The target is a glycosyltransferase family 2 protein from Bacillota, or possibly one domain of it: MSENKEPLVTTVITTYKRKPEIVKRALDSIVGQTYDNIEIFVVNDCPTDKKLIEDLKNMIASSSGDRTVHYIVVEKNGGACRARNIALEKAKGKYFACLDDDDEWLPKKIELQVRALEEHPDAVIAYCNAVIRYADIGKETVRFNKKTK

The starting design is a 77-residue minibinder: MTEKELKKLLKQLKKLIKEAEKKGLDLIVFPLEGVKVDTKKIINFLSEEEEKYKKKNGEYFPFISENLFRLKPKKKQ

Structure prediction before any mutation:
């Protein structure tokens, strides 16, 4: 019988000086994914705002559900690339995905992307425009299609 | 991976996303055969290019939050 596969996906939210309720929307969108085997990093790139550090800690504790969420506060502000690298160096997943702190994923994004990469072992990236963006003009409309090239 | 290879990958991703959008496909995979894959460098390169990115009408960009990356690529035979 084939091995029961549910490969681990490492996800990371990087955040810098963002209201906890905004970061909560991003986190909730990962917690609510239809794909089960996810580890989540939240990397706070603002080590100098003690109240925000604590507010984010409390938000994460109340919002994580059954998911493993690792909260990391960087030693020095270094930007989103450096913050993502912190999670990447600790990642245990077969797959890796990043979410900006003011975006959210649609519920099936990870499930569909993992399925696509599992079906195409020589592929390294699965792109899916299943992201809702709020930062500029509100949310973007996205469509799903399971076909790949 | 060299910087030249990473820039070529970005061009290929942009072209593929544009073609998929025209066909109404919202999920695509990107094979990278015959090239030594360094997924960490790909992630870092795309992250840096996204930070430089200015929104342009009609240009397709592979935003980091839209991609799932294989960290443990298949072994080259």

Every structure and outcome here comes from a computer model, not from an experiment. The binder's first strand pairs with the target's strand at Val124 to Tyr127, while its second hydrogen-bonds to the backbones of target Phe96, Val124 and Ala126. Its second helix lies along target Cys81 to Leu88. Each round changes the binder's parent sequence, the best design so far.

Problem: In which direction does Glu19Tyr/Leu27Arg/Phe30Leu push predicted binding?

Solution: Downward. Binder Leu27 nestles among target Leu112, Gln113, Ala116 and Cys128, whereas arginine reaches only Leu112, probably because a charge suits this largely nonpolar patch poorly. Binder Leu30 preserves the strand pairing, and position 19 makes no lasting contact either way.

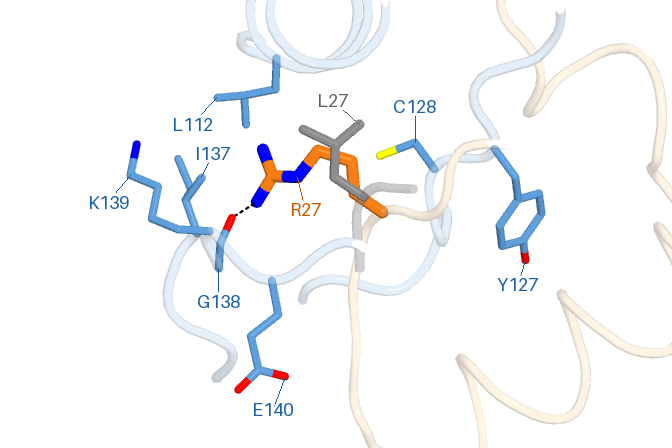
Leu27Arg near target Leu112 and Cys128, with the old side chain gray, the new one orange and target residues blue. Only one of the repeated predictions is pictured each time, with dashes for its possible hydrogen bonds; a bond that most other predictions lack is treated as absent in the text.

Problem: Judge the Glu21Lys/Lys55Leu/Glu66Ile variant: does predicted binding drop?

Solution: Yes, it drops. The binder gives up the salt bridges from Glu21 to target Arg143 and from Glu66 to target Arg133, which may explain the decline. Ile66 retains the backbone bonds but cannot hydrogen-bond to target Tyr127 as glutamate does. Position 55 stays off the interface.

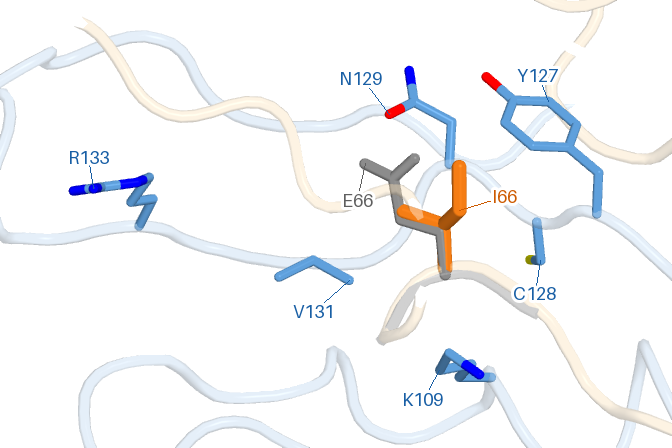
Glu66Ile with target Tyr127, Val131 and Arg133.

Problem: Is the Pro31Thr/Ser65Thr/Lys75Asn variant predicted to bind less or more avidly than the parent sequence?

Solution: More avidly, and it becomes the parent sequence. The binder repositions, but its contacts do not explain the gain. Thr31 rests against target Asp122 as proline does, and Asn75 has no regular partner. Thr65 keeps serine's backbone bond to target Trp105 while losing Leu99, Lys109 and Arg133.

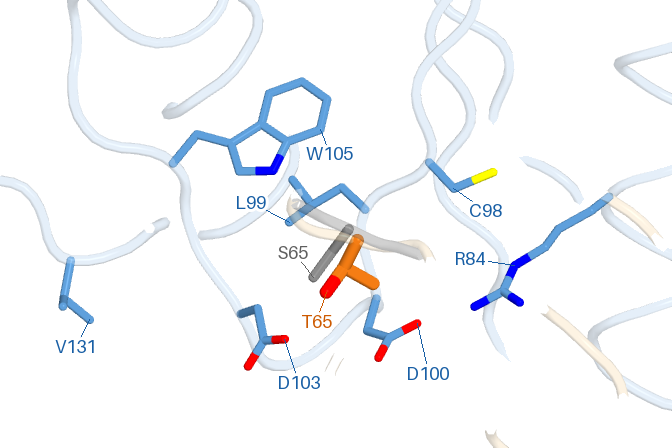
Ser65Thr with target Leu99, Asp100 and Trp105.

Problem: Does Thr31Tyr/Asn67Thr/Arg70Met give better predicted affinity than the parent sequence has?

Solution: No, poorer affinity, with the binder sitting differently. Met70 still lies against target Tyr95 and Val124, but lacks arginine's hydrogen bonds to Tyr95 and the backbones of Leu117, His120 and Ala123. Binder Thr67 loses target Tyr127. A new hydrogen bond from binder Tyr31 to target His120 apparently fails to compensate.

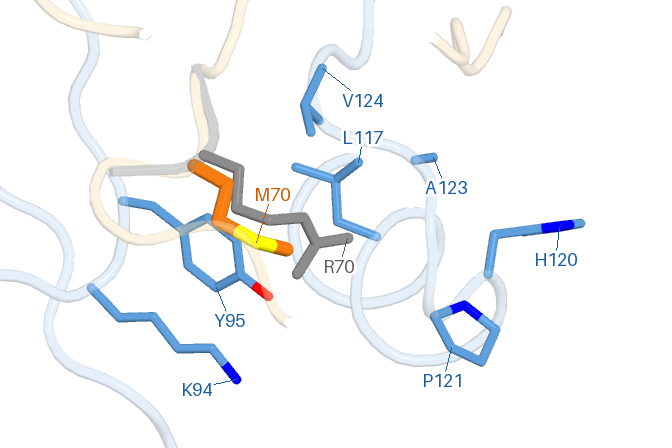
Arg70Met with target Tyr95, Leu117, Ala123 and Val124.

Problem: Is predicted binding gained or reduced with Val29Pro/Leu32Phe/Arg70Asn?

Solution: Gained, so these changes join the parent sequence. Unlike methionine, binder Asn70 hydrogen-bonds to the backbone of target Ala123, and unlike arginine, it puts no positive charge near target Lys94. Pro29 and Phe32 touch less of the target than their predecessors, but the binder resettles and its Glu66 picks up target Val131 and a salt bridge to Arg133. No single change can be credited.

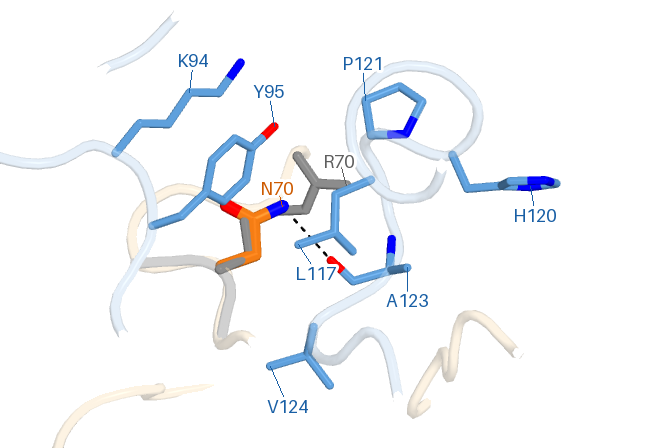
Arg70Asn with target Lys94, Tyr95, Ala123 and Val124.

Problem: Which way does Leu27Phe/Thr31Asn/Leu68Gln move predicted binding?

Solution: Sharply downward. Binder Leu68 fills a mostly hydrophobic site formed by target Tyr95, Phe96, Gln113, Val114 and Leu117. Glutamine loses Phe96 and Val114, and its polar amide is probably ill suited there. Binder Phe27 retains only target Cys128, while Asn31 adds a hydrogen bond to target Asp122.

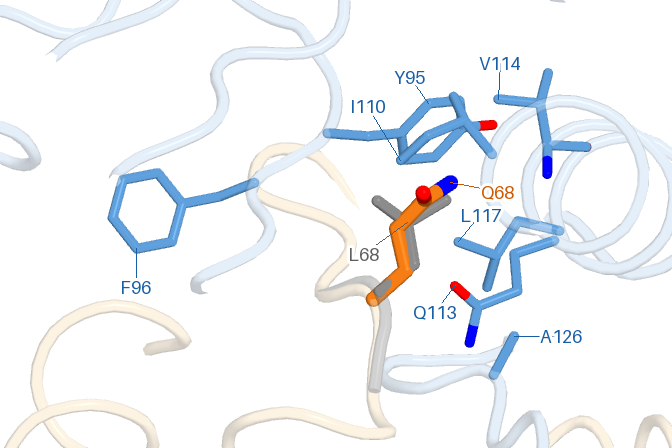
Leu68Gln with target Tyr95, Phe96, Val114 and Leu117.

Problem: Consider Phe69His/Asn70His/Leu71Glu: does predicted binding fall?

Solution: Yes, steeply, and the model cannot place the binder reliably. In the parent sequence, Phe69 lies against target Phe96 and Ile125, and Leu71 against target Leu88, Lys94 and Phe96. Polar replacements plausibly spoil this hydrophobic packing, although the loss of Asn70 may also matter.

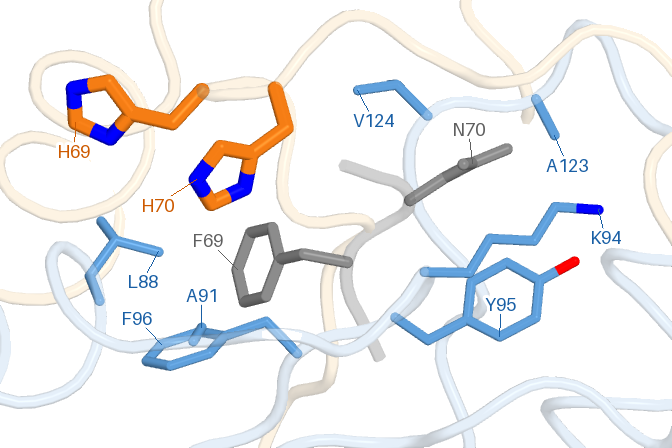
Asn70His and Phe69His, laid onto the earlier design's pose, with target Tyr95, Phe96 and Val124.

Problem: Would you expect Ile17Met/Phe32Tyr/Glu48Tyr to bind less or more avidly than the parent sequence?

Solution: Less avidly, the model predicts. Binder Met17 meets target Tyr127 just as isoleucine does, Tyr32 still only grazes target Val124, and Tyr48 makes fuller contact with target Cys81. Binder Phe69 loses its packing against target Phe96, but little else accounts for the decline.

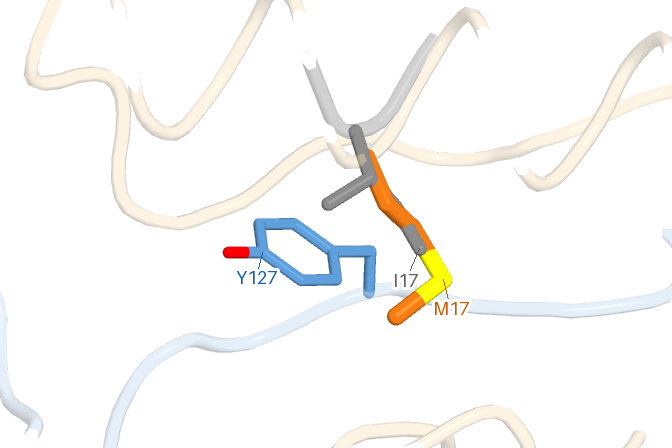
Ile17Met beside target Tyr127.

Problem: Does Leu27Tyr/Ile43Val/Lys74Arg improve on the predicted affinity of the parent sequence?

Solution: No, affinity is about equal, and the parent sequence stays. Binder Tyr27 trades target Ala116 for Lys109 and adds a backbone bond to Tyr127, so a ring can fit here. The other changes are conservative: Val43 keeps target Leu88 and Phe96, and Arg74 keeps target Pro121.

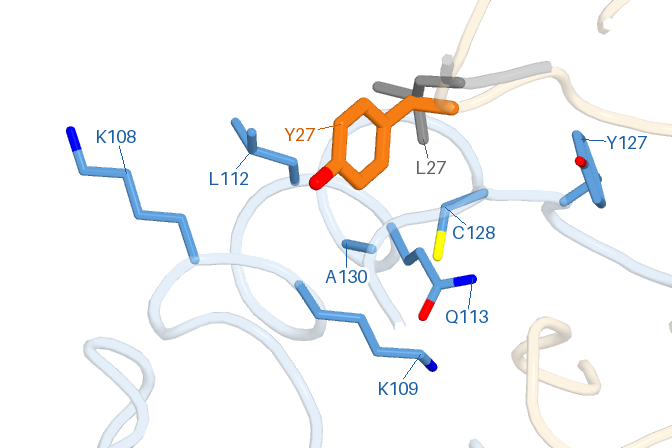
Leu27Tyr with target Lys109, Leu112, Gln113 and Cys128.

Problem: With Leu25Tyr/Asp26Tyr/Lys40Glu, is predicted binding gained or reduced?

Solution: Neither; it is essentially unchanged, and nothing is carried forward. Binder Tyr26 keeps the backbone bond to target Asn129 and spreads over Phe144, Asn145 and Thr148, while Tyr25 only brushes the target. Binder Glu40 touches target Leu88 as lysine does, suggesting that this contact depends on the side chain's carbon stem more than its charge.

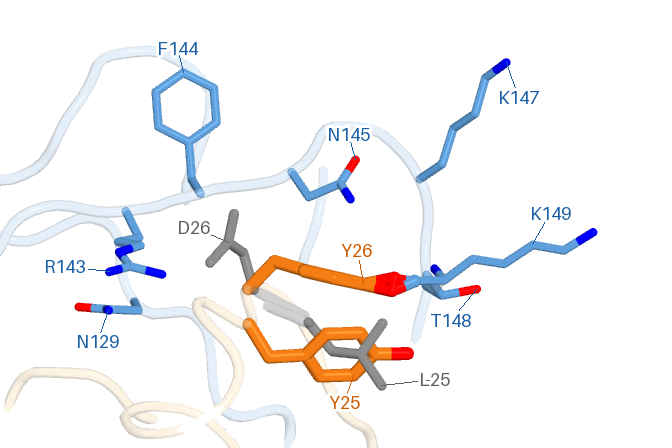
Asp26Tyr and Leu25Tyr with target Asn129, Phe144, Asn145 and Thr148.

Problem: In which direction does Asp26Trp/Leu46Tyr/Glu48Leu send predicted binding?

Solution: Far downward, leaving no dependable binding arrangement. In the parent sequence, Asp26 sits against target Asn129 and Asn145, while Leu46 and Glu48 merely skim target Ile125 and Cys81, respectively. Since tyrosine is tolerated at 26, aromatic character alone is an unlikely cause, and the contacts single out no change.

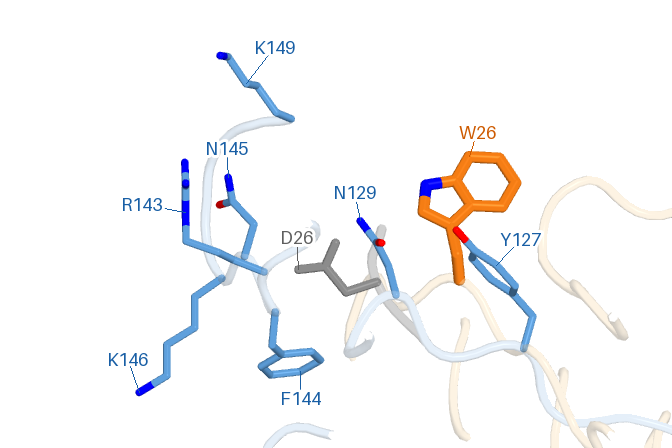
Asp26Trp, laid onto the earlier design's pose, with target Asn129, Phe144 and Asn145.

Problem: Judge Phe30Asn/Glu66Leu/Leu71Phe: is binding predicted to drop?

Solution: Yes, drastically, and the binder's position becomes uncertain. Asparagine removes the binder ring that covers target Val124 and Ile125. Leu66, like isoleucine earlier, cannot form a salt bridge with target Arg133. Phe71 may be too bulky for leucine's place beside target Leu88 and Phe96. Any of these could contribute.

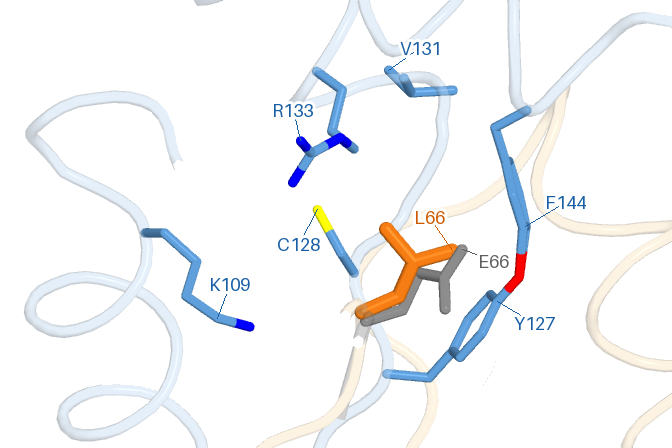
Glu66Leu with target Tyr127, Val131 and Arg133.

Problem: Does the Val37Ala/Leu46Thr/Phe61Ile variant bind less or more avidly than the parent sequence in the model?

Solution: Much less avidly. The smaller Ala37 no longer reaches target Val124, Thr46 leaves target Ile125, and position 61 has no stable target contact before or after. The binder also moves, breaking its Asp26 backbone bond to target Asn129. These hydrophobic residues may help support the binder's own shape.

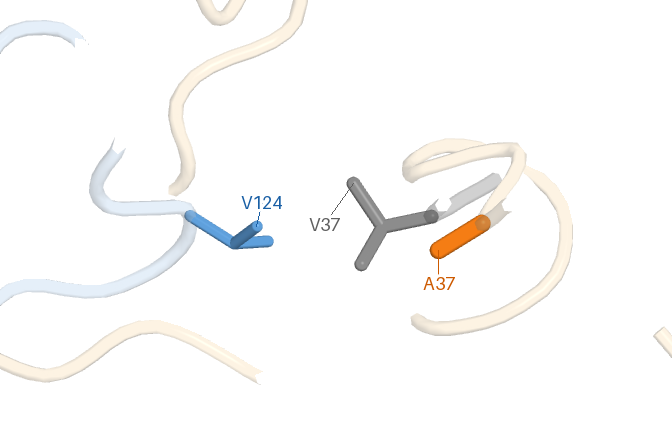
Val37Ala beside target Val124.

Problem: Does Pro29Ala/Ile43Met/Leu46Glu give this binder better computed affinity?

Solution: No, far poorer affinity. Binder Ala29 exchanges proline's packing against target His120 for glancing contacts, while Met43 keeps target Leu88 and Phe96. Glu46 loses the light touch on target Ile125. Tyrosine, threonine and glutamate at 46 all accompany large predicted losses, hinting that this leucine matters more than its contact suggests.

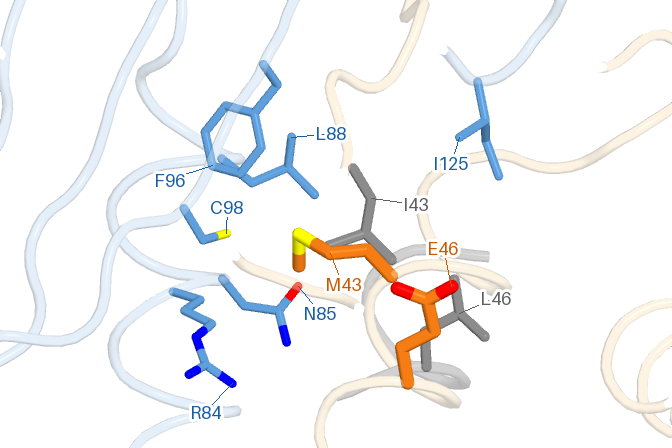
Ile43Met and Leu46Glu with target Leu88, Phe96 and Ile125.

Problem: Is modelled binding gained or reduced with Asp26Val/Leu68Tyr/Asn70Glu?

Solution: Greatly reduced, with no trustworthy placement on the target. Tyrosine may overfill the site that binder Leu68 occupies. Glu70 lacks the amide with which asparagine can donate a hydrogen bond to the backbone of target Ala123. Val26 also alters the binder loop beside target Asn129, so the cause remains open.

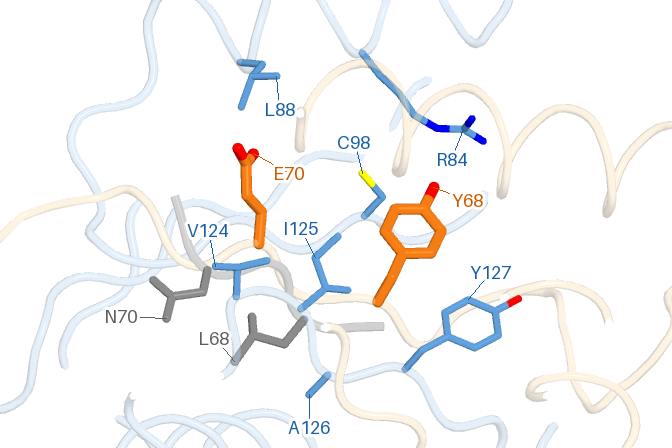
Leu68Tyr and Asn70Glu with target Val124, Ile125 and Ala126.

Problem: Which way does Leu27Ile/Glu48Ile/Glu50Ile push predicted binding?

Solution: Downward. Binder Glu50 forms a salt bridge with target Arg84, despite lying near the like-charged Asp100, and isoleucine has no lasting contact there. The bridge from binder Glu66 to target Arg133 also disappears, so lost charge pairing is a plausible cause. Ile27 misses target Ala116, and Ile48 still just skims target Cys81.

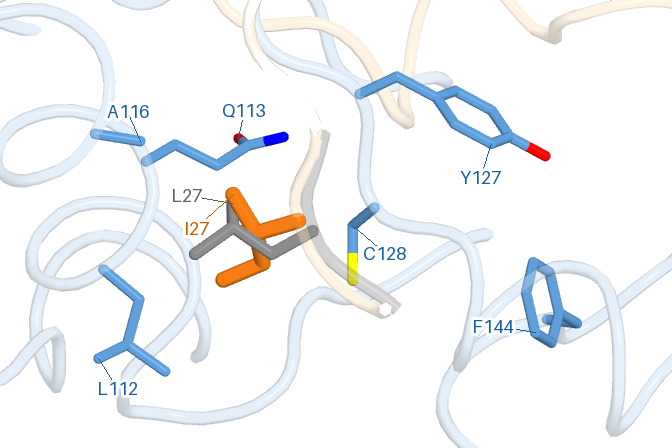
Leu27Ile with target Leu112, Gln113, Ala116 and Cys128.

The best design overall combines Pro31Thr/Ser65Thr/Lys75Asn with Val29Pro/Leu32Phe/Arg70Asn. It is predicted to bind far better than the start, through a confidently modelled interface.

Its sequence is: MTEKELKKLLKQLKKLIKEAEKKGLDLIPFTFEGVKVDTKKIINFLSEEEEKYKKKNGEYFPFITENLFNLKPKNKQ

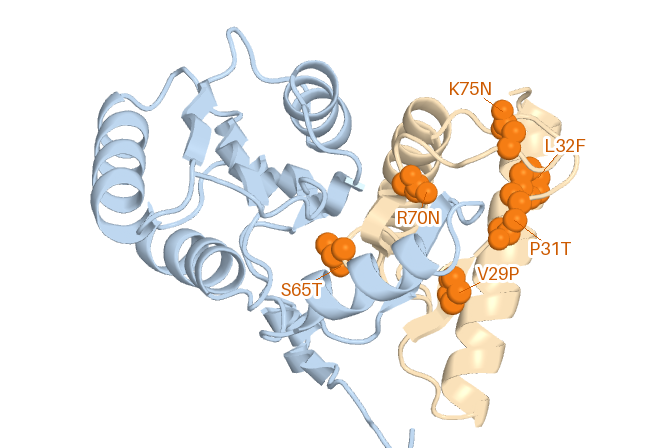
The whole final complex, with the target pale blue, the binder pale orange and side chains that differ from the start as orange spheres.

Because changes always come in groups, advice on any one position is an inference. The predictions favor a binder whose two strands, around positions 28 to 30 and 68 to 71, bond to the target's backbone at Lys94, Phe96 and Val124 to Tyr127. They favor hydrophobic side chains along these strands: Phe30 over target Val124 and Ile125, Leu68 among target Tyr95, Val114 and Leu117, and Phe69 and Leu71 against target Phe96. Binder position 27 suits leucine or tyrosine, and 43 isoleucine or valine.

Among polar residues, the predictions favor binder Glu50 and Glu66 facing target Arg84 and Arg133, and a compact, neutral Asn70 bonded to the backbone of target Ala123. They count against removing those salt bridges, putting polar or charged groups into the hydrophobic sites, and enlarging Leu68 or Leu71. They also favor keeping binder Val37 and Leu46, modest though their target contacts are.